# Mutational analysis of a minibinder against a Saganbacteria nuclease-domain protein

The target is a Phage-Barnase-EndoU-ColicinE5/D-RelE like nuclease 2 domain-containing protein from Saganbacteria, and the sequence studied may represent one domain of it. The binding site spans a set of strands, flanked by a helical region and by loops rich in arginine and lysine.

Target sequence: MVKHYKTVFGEKIYLTDDNWRHVVERHPEVETYLSKIEEVLKLPDFVKLSRRDSSVHLYYKFYHEVYKGKYILVVVNNSKKYISTIFITDKIKLGETIWIKK

Starting minibinder, 77 residues: GESPEEKIGRLLKVIAKKAGIPVKEAENEKKYMISRLKNDNADAIIVYLEDLEEESNVGKEELDELFDLVFEVKKNQ

Predicted complex (target, then binder):
Amino acid sequence: MVKHYKTVFGEKIYLTDDNWRHVVERHPEVETYLSKIEEVLKLPDFVKLSRRDSSVHLYYKFYHEVYKGKYILVVVNNSKKYISTIFITDKIKLGETIWIKK
Amino acid sequence: GESPEEKIGRLLKVIAKKAGIPVKEAENEKKYMISRLKNDNADAIIVYLEDLEEESNVGKEELDELFDLVFEVKKNQ
């Protein structure tokens, strides 16, 4: 099964069941926030490029209710249009910000 | 020669020692990296290595070698 999402840029991005399983295996805490992925991609706080690979886009959204205030980060391969990984973090990566909420 | 898996393990061990990361944690990261590379998801590894680079500021040569290896694998995917 494959889920599809639309980003703030209007791009269609997919998440496979296999990749979701690997995300949850690596980041078990993300499992309860599956429903937030759509919101992170559509209405992020900001989007950054990976420093090492500009085809990798980093979608950040802050949630006060997530561990008393952390970001959900959705990592997107923008060339192949899929979600590479998802995790919860209080750290913002260095790299070019390509979109920011007004 | 040294297999990609052996090279990942060797480089992570050096980085972990320099960054003060426990040996068990470094071994878990090695297994994760090998699994993700085999599953055509080098991007997750790139993101992890960038966190190490930005937080520790040690093991730069070893990190650069790991990035080179990961990008070589990604290019063939």
């Amino acid at each position: 099964m494959v889920k599809h999402y639309k980003t703030v840029f209007g791009e269609k991005i997919y998440l496979t069941d296999d990749n979701w399983r690997h995300v949850v295996e690596r980041h078990p805490e993300v499992e309860t926030y599956l429903s937030k992925i759509e919101e992170v991609l559509k209405l992020p706080d900001f989007v950054k490029l990976s420093r090492r690979d500009s085809s990798v886009h980093l979608y950040y959204k802050f949630y006060h209710e997530v561990y008393k205030g952390k970001y959900i980060l959705v990592v997107v391969n923008n060339s192949k249009k899929y979600i590479s990984t998802i995790f919860i973090t209080d750290k913002i990566k260095l790299g070019e910000t390509i979109w920011i909420k007004k | 020669g040294e297999s990609p898996e052996e090279k990942i393990g060797r480089l992570l061990k050096v980085i972990a020692k320099k960054a003060g990361i426990p040996v068990k944690e470094a071994e878990n990261e090695k297994k994760y990296m090998i699994s993700r590379l085999k599953n055509d998801n080098a991007d997750a590894i790139i993101v992890y290595l960038e966190d190490l680079e930005e937080e520790s500021n040690v093991g730069k040569e070893e990190l650069d070698e790991l990035f080179d290896l990961v990008f070589e694998v990604k290019k063939n995917q």

All structures and binding effects described here are computational estimates, and none has been tested in the laboratory.

In the starting model, binder helix 3 lies across the target strands and directs acidic side chains toward target Arg51, Arg52, Lys91 and Lys93. Helix 2 meets target Asn19, His22 and Arg26, while helix 4 covers target Arg52 and Asp53. Each candidate carries script-chosen mutations and is compared with the working design, the best binder found up to that point. Mutations are always in the binder.

## 1. Asparagine 41 to glycine

Mutating asparagine 41 to glycine is computed to be unfavorable. Binder Asn41, in the loop before helix 3, hydrogen-bonds to target Asn19 and the backbone of target Ser84, against which it also rests. Glycine keeps no stable contact and may loosen the loop. A new hydrogen bond from binder Asp40 to target His22 apparently fails to compensate, and the starting design is retained.

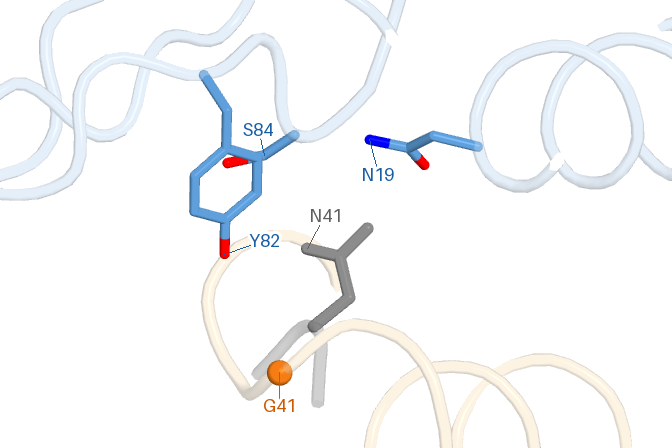
Asparagine 41 to glycine, with the old side chain in gray, the new residue in orange, and target Asn19, Tyr82 and Ser84 in blue. Dashes in these pictures mark polar contacts in a single prediction; a bond that most other predictions lack is treated as absent in the text.

## 2. Asparagine 41 to aspartate and glutamate 53 to serine

Combining asparagine 41 to aspartate with glutamate 53 to serine gives a large predicted loss. The first mutation puts a charge in the loop beside target Ser84, and the second removes a helix 3 carboxylate that pairs with target Arg51 and Arg52. The candidate cannot be placed reliably on the target and is discarded. Either mutation, or both, could be responsible.

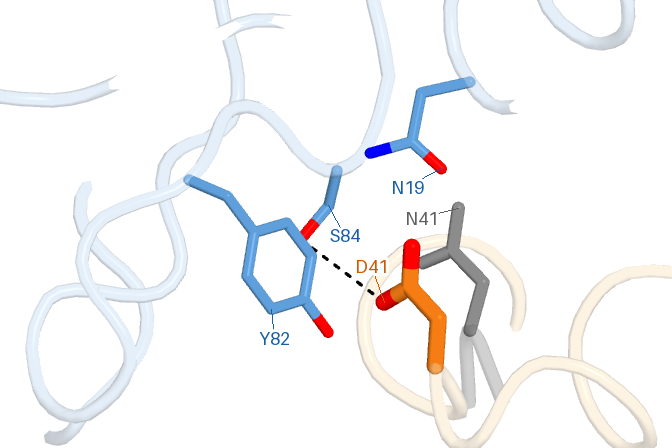
Asparagine 41 to aspartate, with target Asn19, Tyr82 and Ser84.

## 3. Alanine 44 to proline

With alanine 44 changed to proline, the modelled interface improves. Both residues sit against target Thr85, while binder Asn41 gains contact with target Tyr82 and gives up its hydrogen bond to target Asn19. This exchange does not clearly explain the gain. Proline often suits the first turn of a helix, so it may stiffen the start of helix 3. Pro44 enters the working design.

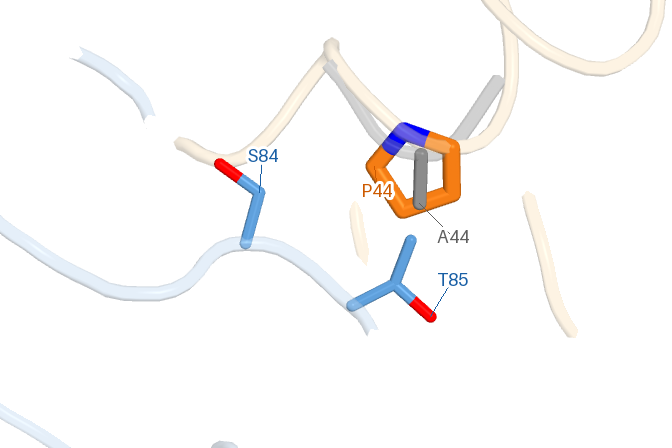
Alanine 44 to proline, beside target Ser84 and Thr85.

## 4. Glutamate 29 to lysine

The candidate carrying glutamate 29 to lysine scores below the working design. Binder Glu29, on helix 2, forms a salt bridge with target Arg26, whereas lysine finds no lasting partner. Losing the attraction to this arginine is the likely cost, and glutamate stays.

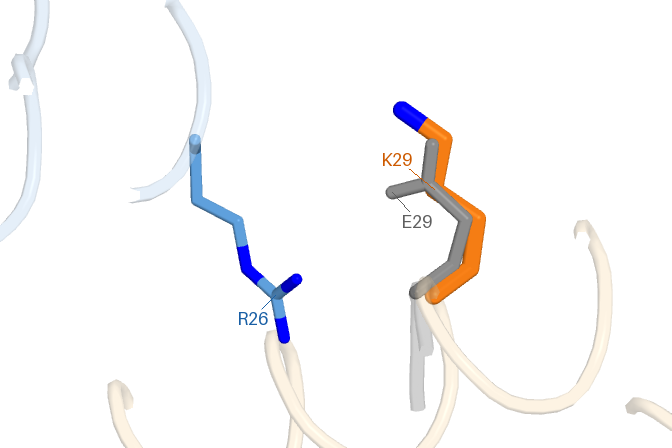
Glutamate 29 to lysine, near target Arg26.

## 5. Arginine 36 to valine

Changing arginine 36 to valine is predicted to be tolerated, with essentially no net effect. From helix 2, binder Arg36 lies against target His22 and hydrogen-bonds to target Asn19 and the Ser84 backbone. The shorter valine loses these contacts, but binder Pro44 now meets target Arg26, and the backbone of binder Gln77 bonds to target Lys80. The arginine's contribution seems modest or replaceable. The mutation is not adopted.

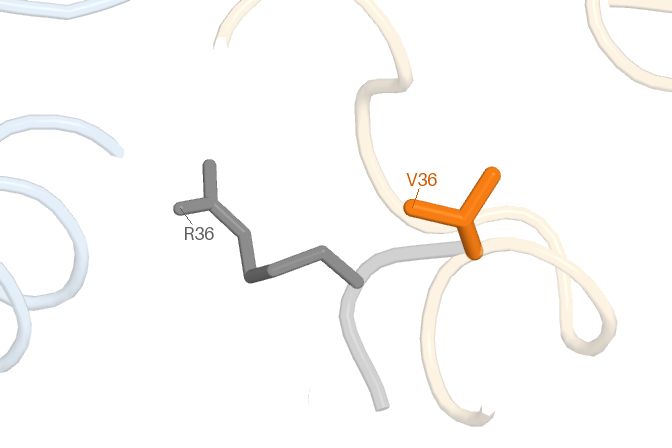
Arginine 36 to valine, with the old binder superimposed on the new pose and no target residue near enough to draw.

## 6. Lysine 13 to leucine and asparagine 28 to lysine

Together, lysine 13 to leucine and asparagine 28 to lysine yield a predicted gain. Binder position 13, on helix 1, has no persistent target contact before or after. On helix 2, the previously unengaged position 28 now brings a positive charge near target Arg26, and binder Asp43 loses its packing against target Val56. These contacts do not explain the gain, and neither mutation can be credited alone. Both are carried forward.

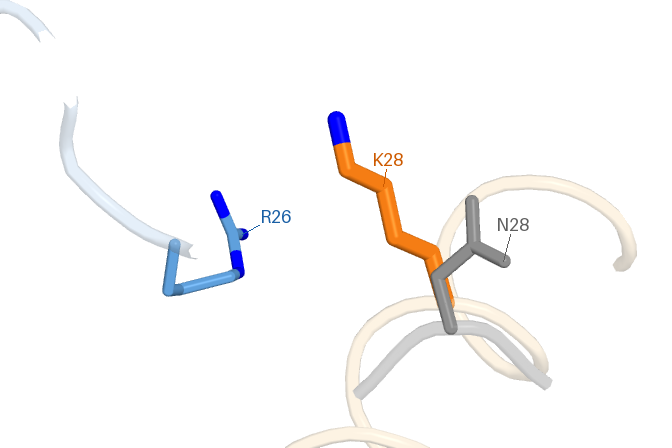
Asparagine 28 to lysine, near target Arg26.

## 7. Valine 47 to glutamate

Valine 47 to glutamate is predicted to be severely damaging. Binder Val47, on helix 3, nestles against target Phe87 and Lys93, and its backbone hydrogen-bonds to that lysine. With glutamate, no dependable binding arrangement emerges. Although the surrounding loops are basic, this patch is largely nonpolar, and burying a carboxylate there probably carries a high desolvation cost. Valine is kept.

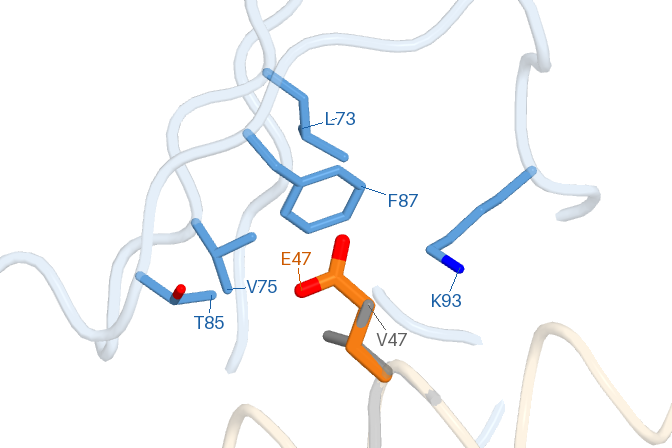
Valine 47 to glutamate, overlaid on the earlier pose among target Leu73, Val75, Thr85, Phe87 and Lys93.

## 8. Glutamate 53 to leucine

A large predicted loss follows the mutation of glutamate 53 to leucine. Binder Glu53 forms salt bridges with target Arg51 and Arg52, which a hydrocarbon side chain cannot reproduce, and the candidate's position on the target becomes uncertain. This single mutation suggests that charge pairing here helps anchor helix 3. The working design is unchanged.

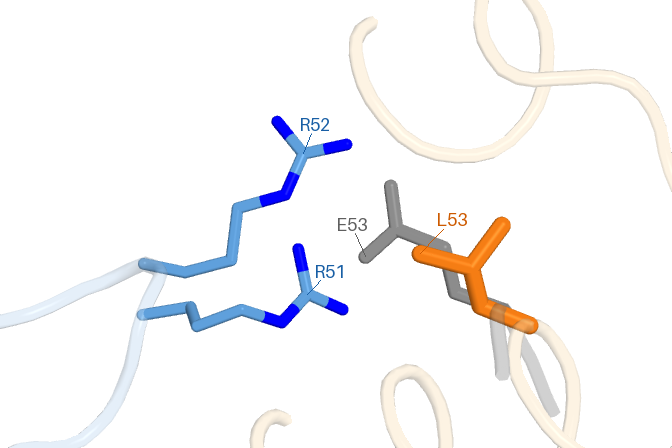
Glutamate 53 to leucine, overlaid on the earlier pose beside target Arg51 and Arg52.

## 9. Arginine 36 to glycine

The candidate with arginine 36 changed to glycine scores about level with the working design. Glycine only grazes target His22 and lacks the hydrogen bonds to target Asn19 and Ser84. Binder Lys28 and Glu29 settle against target Arg26, and binder Tyr32 bonds to target Thr85, while contacts with target Asp18 and Phe87 lapse. As with valine, the interface appears able to adjust to the arginine's absence. The mutation is not retained.

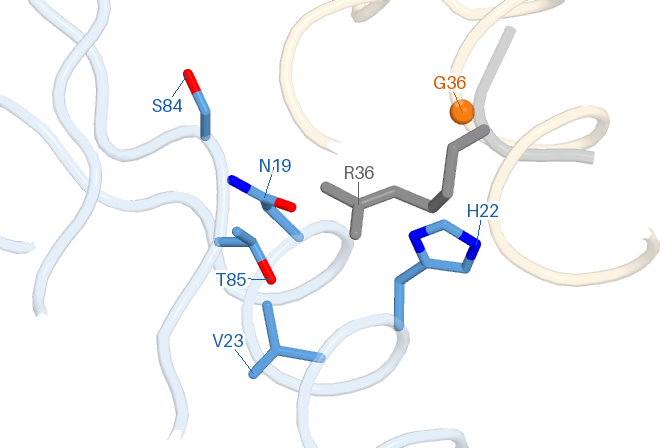
Arginine 36 to glycine, with target Asn19, His22, Val23, Ser84 and Thr85.

## 10. Tyrosine 32 to glutamine

Tyrosine 32 to glutamine is computed to be roughly neutral. Binder Tyr32, on helix 2, leans on target His22 and Arg26; glutamine keeps only the arginine contact. Binder Lys28 also ceases to sit near the like charge of target Arg26. An aromatic ring thus seems dispensable here, although tyrosine remains in the working design.

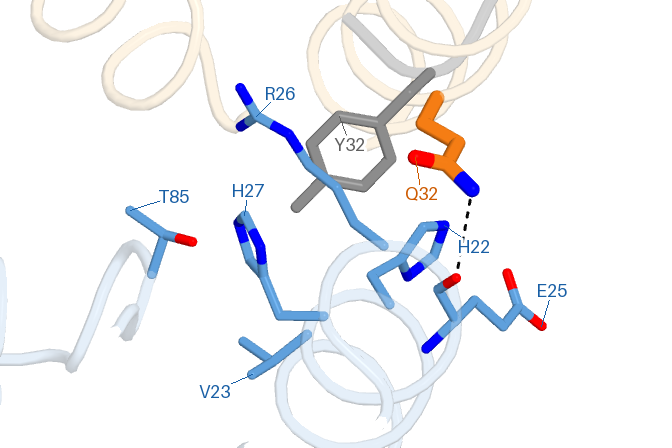
Tyrosine 32 to glutamine, with target residues including His22, Arg26 and Thr85.

## 11. Aspartate 51 to tryptophan

Mutating aspartate 51 to tryptophan brings no appreciable predicted change. This helix 3 position trades a salt bridge with target Lys93 for packing against target Lys91 and Lys93, whose long aliphatic stems can accommodate a ring. Further packing appears at target Val56 and Thr85, but binder Val47 loses its backbone hydrogen bond to target Lys93. The gains and losses plausibly cancel, and aspartate stays.

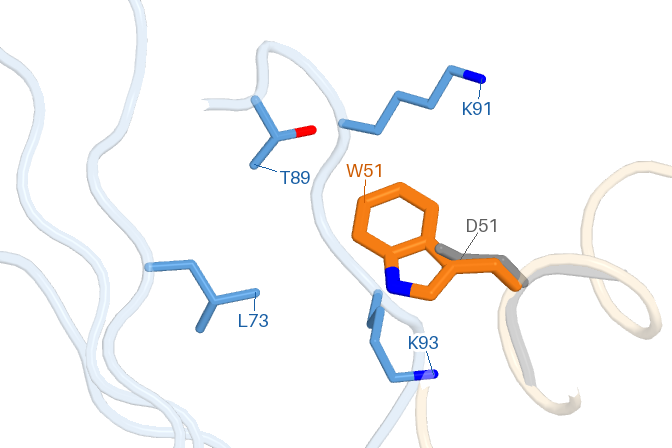
Aspartate 51 to tryptophan, with target Leu73, Thr89, Lys91 and Lys93.

## 12. Glutamate 54 to tyrosine

On changing glutamate 54 to tyrosine, the modelled interface deteriorates sharply. Tyrosine preserves this helix 3 position's packing against target Leu94 and its hydrogen bond to that residue's backbone, but loses the salt bridge and packing with target Arg51. Binder Asp40 also loses its bond to target Tyr82, and binder Glu55 its packing with target Lys91. The uncompensated loss of the arginine pairing probably contributes, and the candidate is dropped.

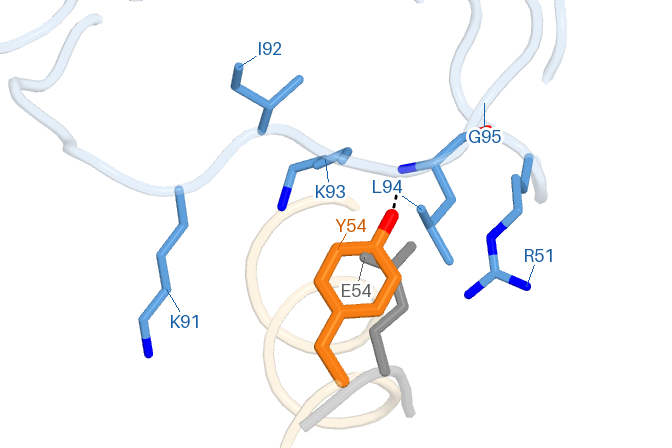
Glutamate 54 to tyrosine, with target residues including Arg51, Lys93 and Leu94.

## 13. Glutamate 29 to glutamine and glutamate 50 to tyrosine

Pairing glutamate 29 to glutamine with glutamate 50 to tyrosine is computed to be strongly unfavorable. Glutamine removes the charge facing target Arg26. Binder Glu50, on helix 3, hydrogen-bonds to target Ser50 and the backbone of target Arg51 and Arg52, an arrangement that a bulky phenol is unlikely to match. No trustworthy complex is obtained, and the effects of the mutations cannot be separated. Neither is kept.

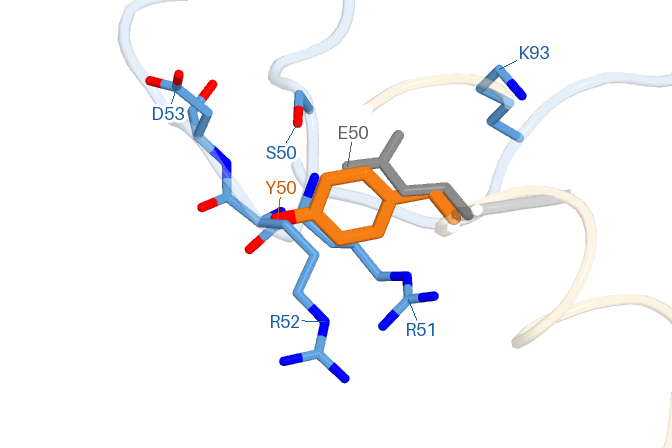
Glutamate 50 to tyrosine, overlaid on the earlier pose near target Ser50, Arg51, Arg52, Asp53 and Lys93.

## 14. Aspartate 64 to leucine

With aspartate 64 mutated to leucine, the candidate scores far below the working design. Binder Asp64 reaches from helix 4 to form a salt bridge with target Arg52, which leucine merely brushes. That arginine appears to need an acidic partner on this side even though helix 3 already supplies one. Aspartate is retained.

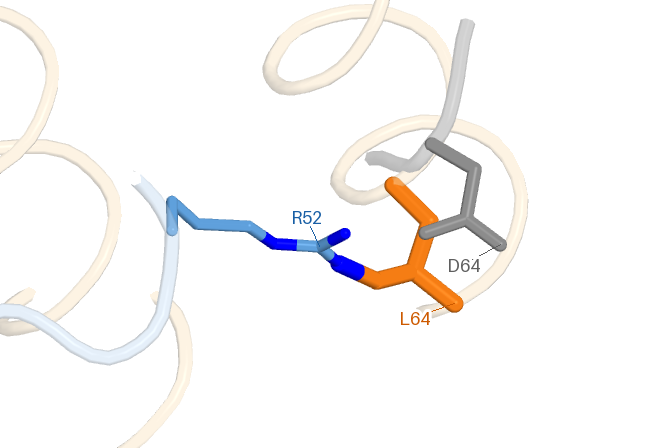
Aspartate 64 to leucine, beside target Arg52.

## 15. Phenylalanine 71 to leucine

Phenylalanine 71 to leucine is predicted to be advantageous. On helix 4, binder Phe71 contacts target Arg52 and Asp53, whereas leucine touches only the aspartate. New hydrogen bonds link binder Lys74 to target Ser55 and binder Tyr32 to the backbone of target His22, although binder Val47 loses contact with target Phe87. The smaller side chain may let the binder seat more comfortably. Leu71 joins the working design.

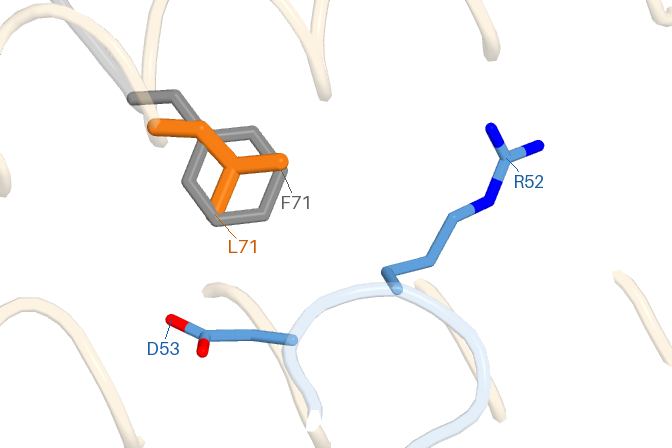
Phenylalanine 71 to leucine, with target Arg52 and Asp53.

## 16. Glutamate 53 to tryptophan

Changing glutamate 53 to tryptophan produces a predicted loss. Salt bridges with target Arg51 and Arg52 give way to glancing contact, and hydrogen bonds from binder Tyr32 to target His22 and from binder Gln77 to target Lys80 disappear. Tryptophan can stack with arginine in principle, but here it seems a poor substitute for negative charge. Glutamate stays.

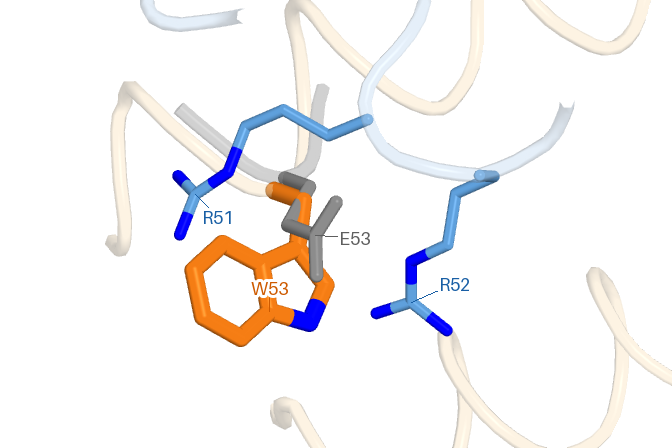
Glutamate 53 to tryptophan, with target Arg51 and Arg52.

## 17. Glutamate 50 to arginine and glutamate 54 to aspartate

When glutamate 50 to arginine accompanies glutamate 54 to aspartate, the modelled interface deteriorates greatly. Binder Arg50 gains a bond to the backbone of target Leu94, but forfeits the hydrogen bonds to target Ser50, Arg51 and Arg52 and brings positive charge to that basic loop. The shorter binder Asp54 still holds target Leu94 but no longer pairs with target Arg51. Both mutations plausibly erode charge complementarity, and the pair is rejected.

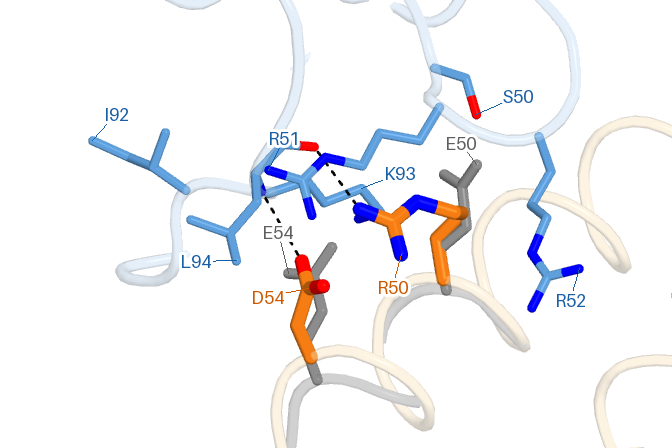
Glutamate 50 to arginine and glutamate 54 to aspartate, with target residues including Ser50, Arg51, Arg52 and Leu94.

## 18. Tyrosine 32 to glutamate and arginine 36 to lysine

The combination of tyrosine 32 to glutamate and arginine 36 to lysine is predicted to be highly damaging. Binder Glu32 gains a salt bridge with target Arg26, but binder Lys36 places a like charge against the same arginine. Both positions lose contact with target His22, and hydrogen bonds to target Ser84 and Asp18 are lost. Each position has tolerated other substitutions, so the cause may lie in these particular charges or in altering both at once. Neither mutation is adopted.

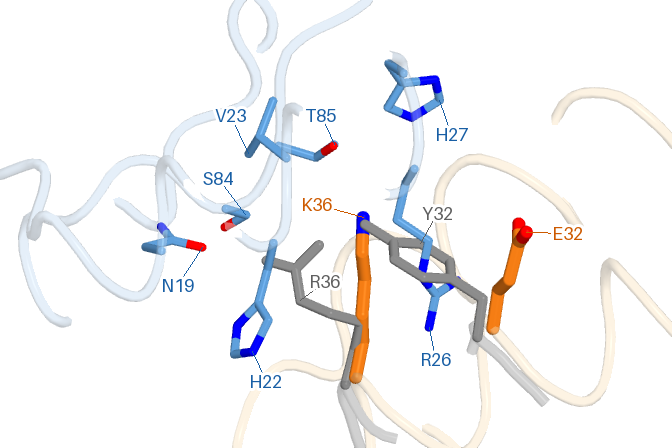
Tyrosine 32 to glutamate and arginine 36 to lysine, with target residues including His22, Arg26 and Ser84.

## 19. Valine 47 to methionine and glutamate 54 to tryptophan

Valine 47 to methionine together with glutamate 54 to tryptophan is predicted to be tolerated, without net gain. Binder Met47 keeps the contacts with target Val75 and Lys93 and extends to target Leu58 and Phe87. Binder Trp54 rests on target Leu94 but loses the hydrogen bond there and the salt bridge with target Arg51. Fuller nonpolar packing may offset the polar losses, though neither mutation is examined alone. The working design stands.

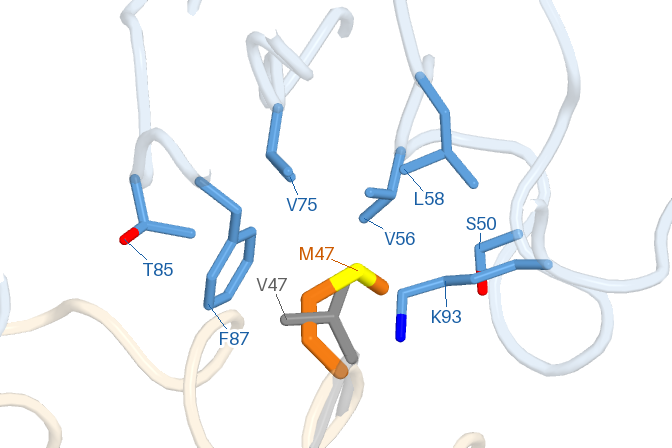
Valine 47 to methionine, with target residues including Leu58, Val75, Phe87 and Lys93.

## The resulting design and the target's preferences

The best design is candidate 15, which scores far above the start in predicted binding. It carries lysine 13 to leucine, asparagine 28 to lysine, alanine 44 to proline and phenylalanine 71 to leucine.

Final sequence: GESPEEKIGRLLLVIAKKAGIPVKEAEKEKKYMISRLKNDNADPIIVYLEDLEEESNVGKEELDELFDLVLEVKKNQ

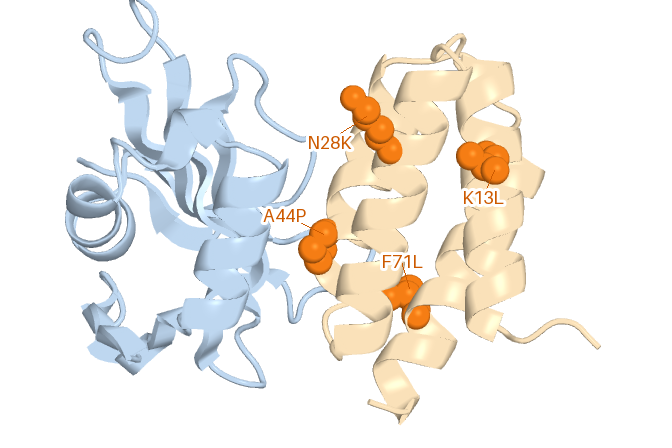
The final complex, with the target in pale blue, the binder in pale orange and side chains that differ from the start as orange spheres.

The predictions chiefly favor acidic side chains around target Arg51 and Arg52. Single mutations support binder Glu53, Glu54 and Asp64, while the evidence for binder Glu50, which grips that loop's backbone, comes only from paired mutations. Over the target strands, the models favor a nonpolar residue at binder position 47, with Asn41 bonding to target Ser84 and proline at binder position 44. On the flanks, they prefer binder Glu29 opposite target Arg26, and leucine over phenylalanine at binder position 71. Binder Leu13 and Lys28 are favored as a pair, for reasons that remain unclear.

Binder positions 32, 36 and 51 accept the single substitutions tried, so not every modelled hydrogen bond or salt bridge is essential. The predictions argue against charge at position 47, glycine at 41, lysine at 29, and Glu32 combined with Lys36. Above all, they discourage trading the carboxylates around the target's arginine loop for hydrophobic bulk without compensation elsewhere.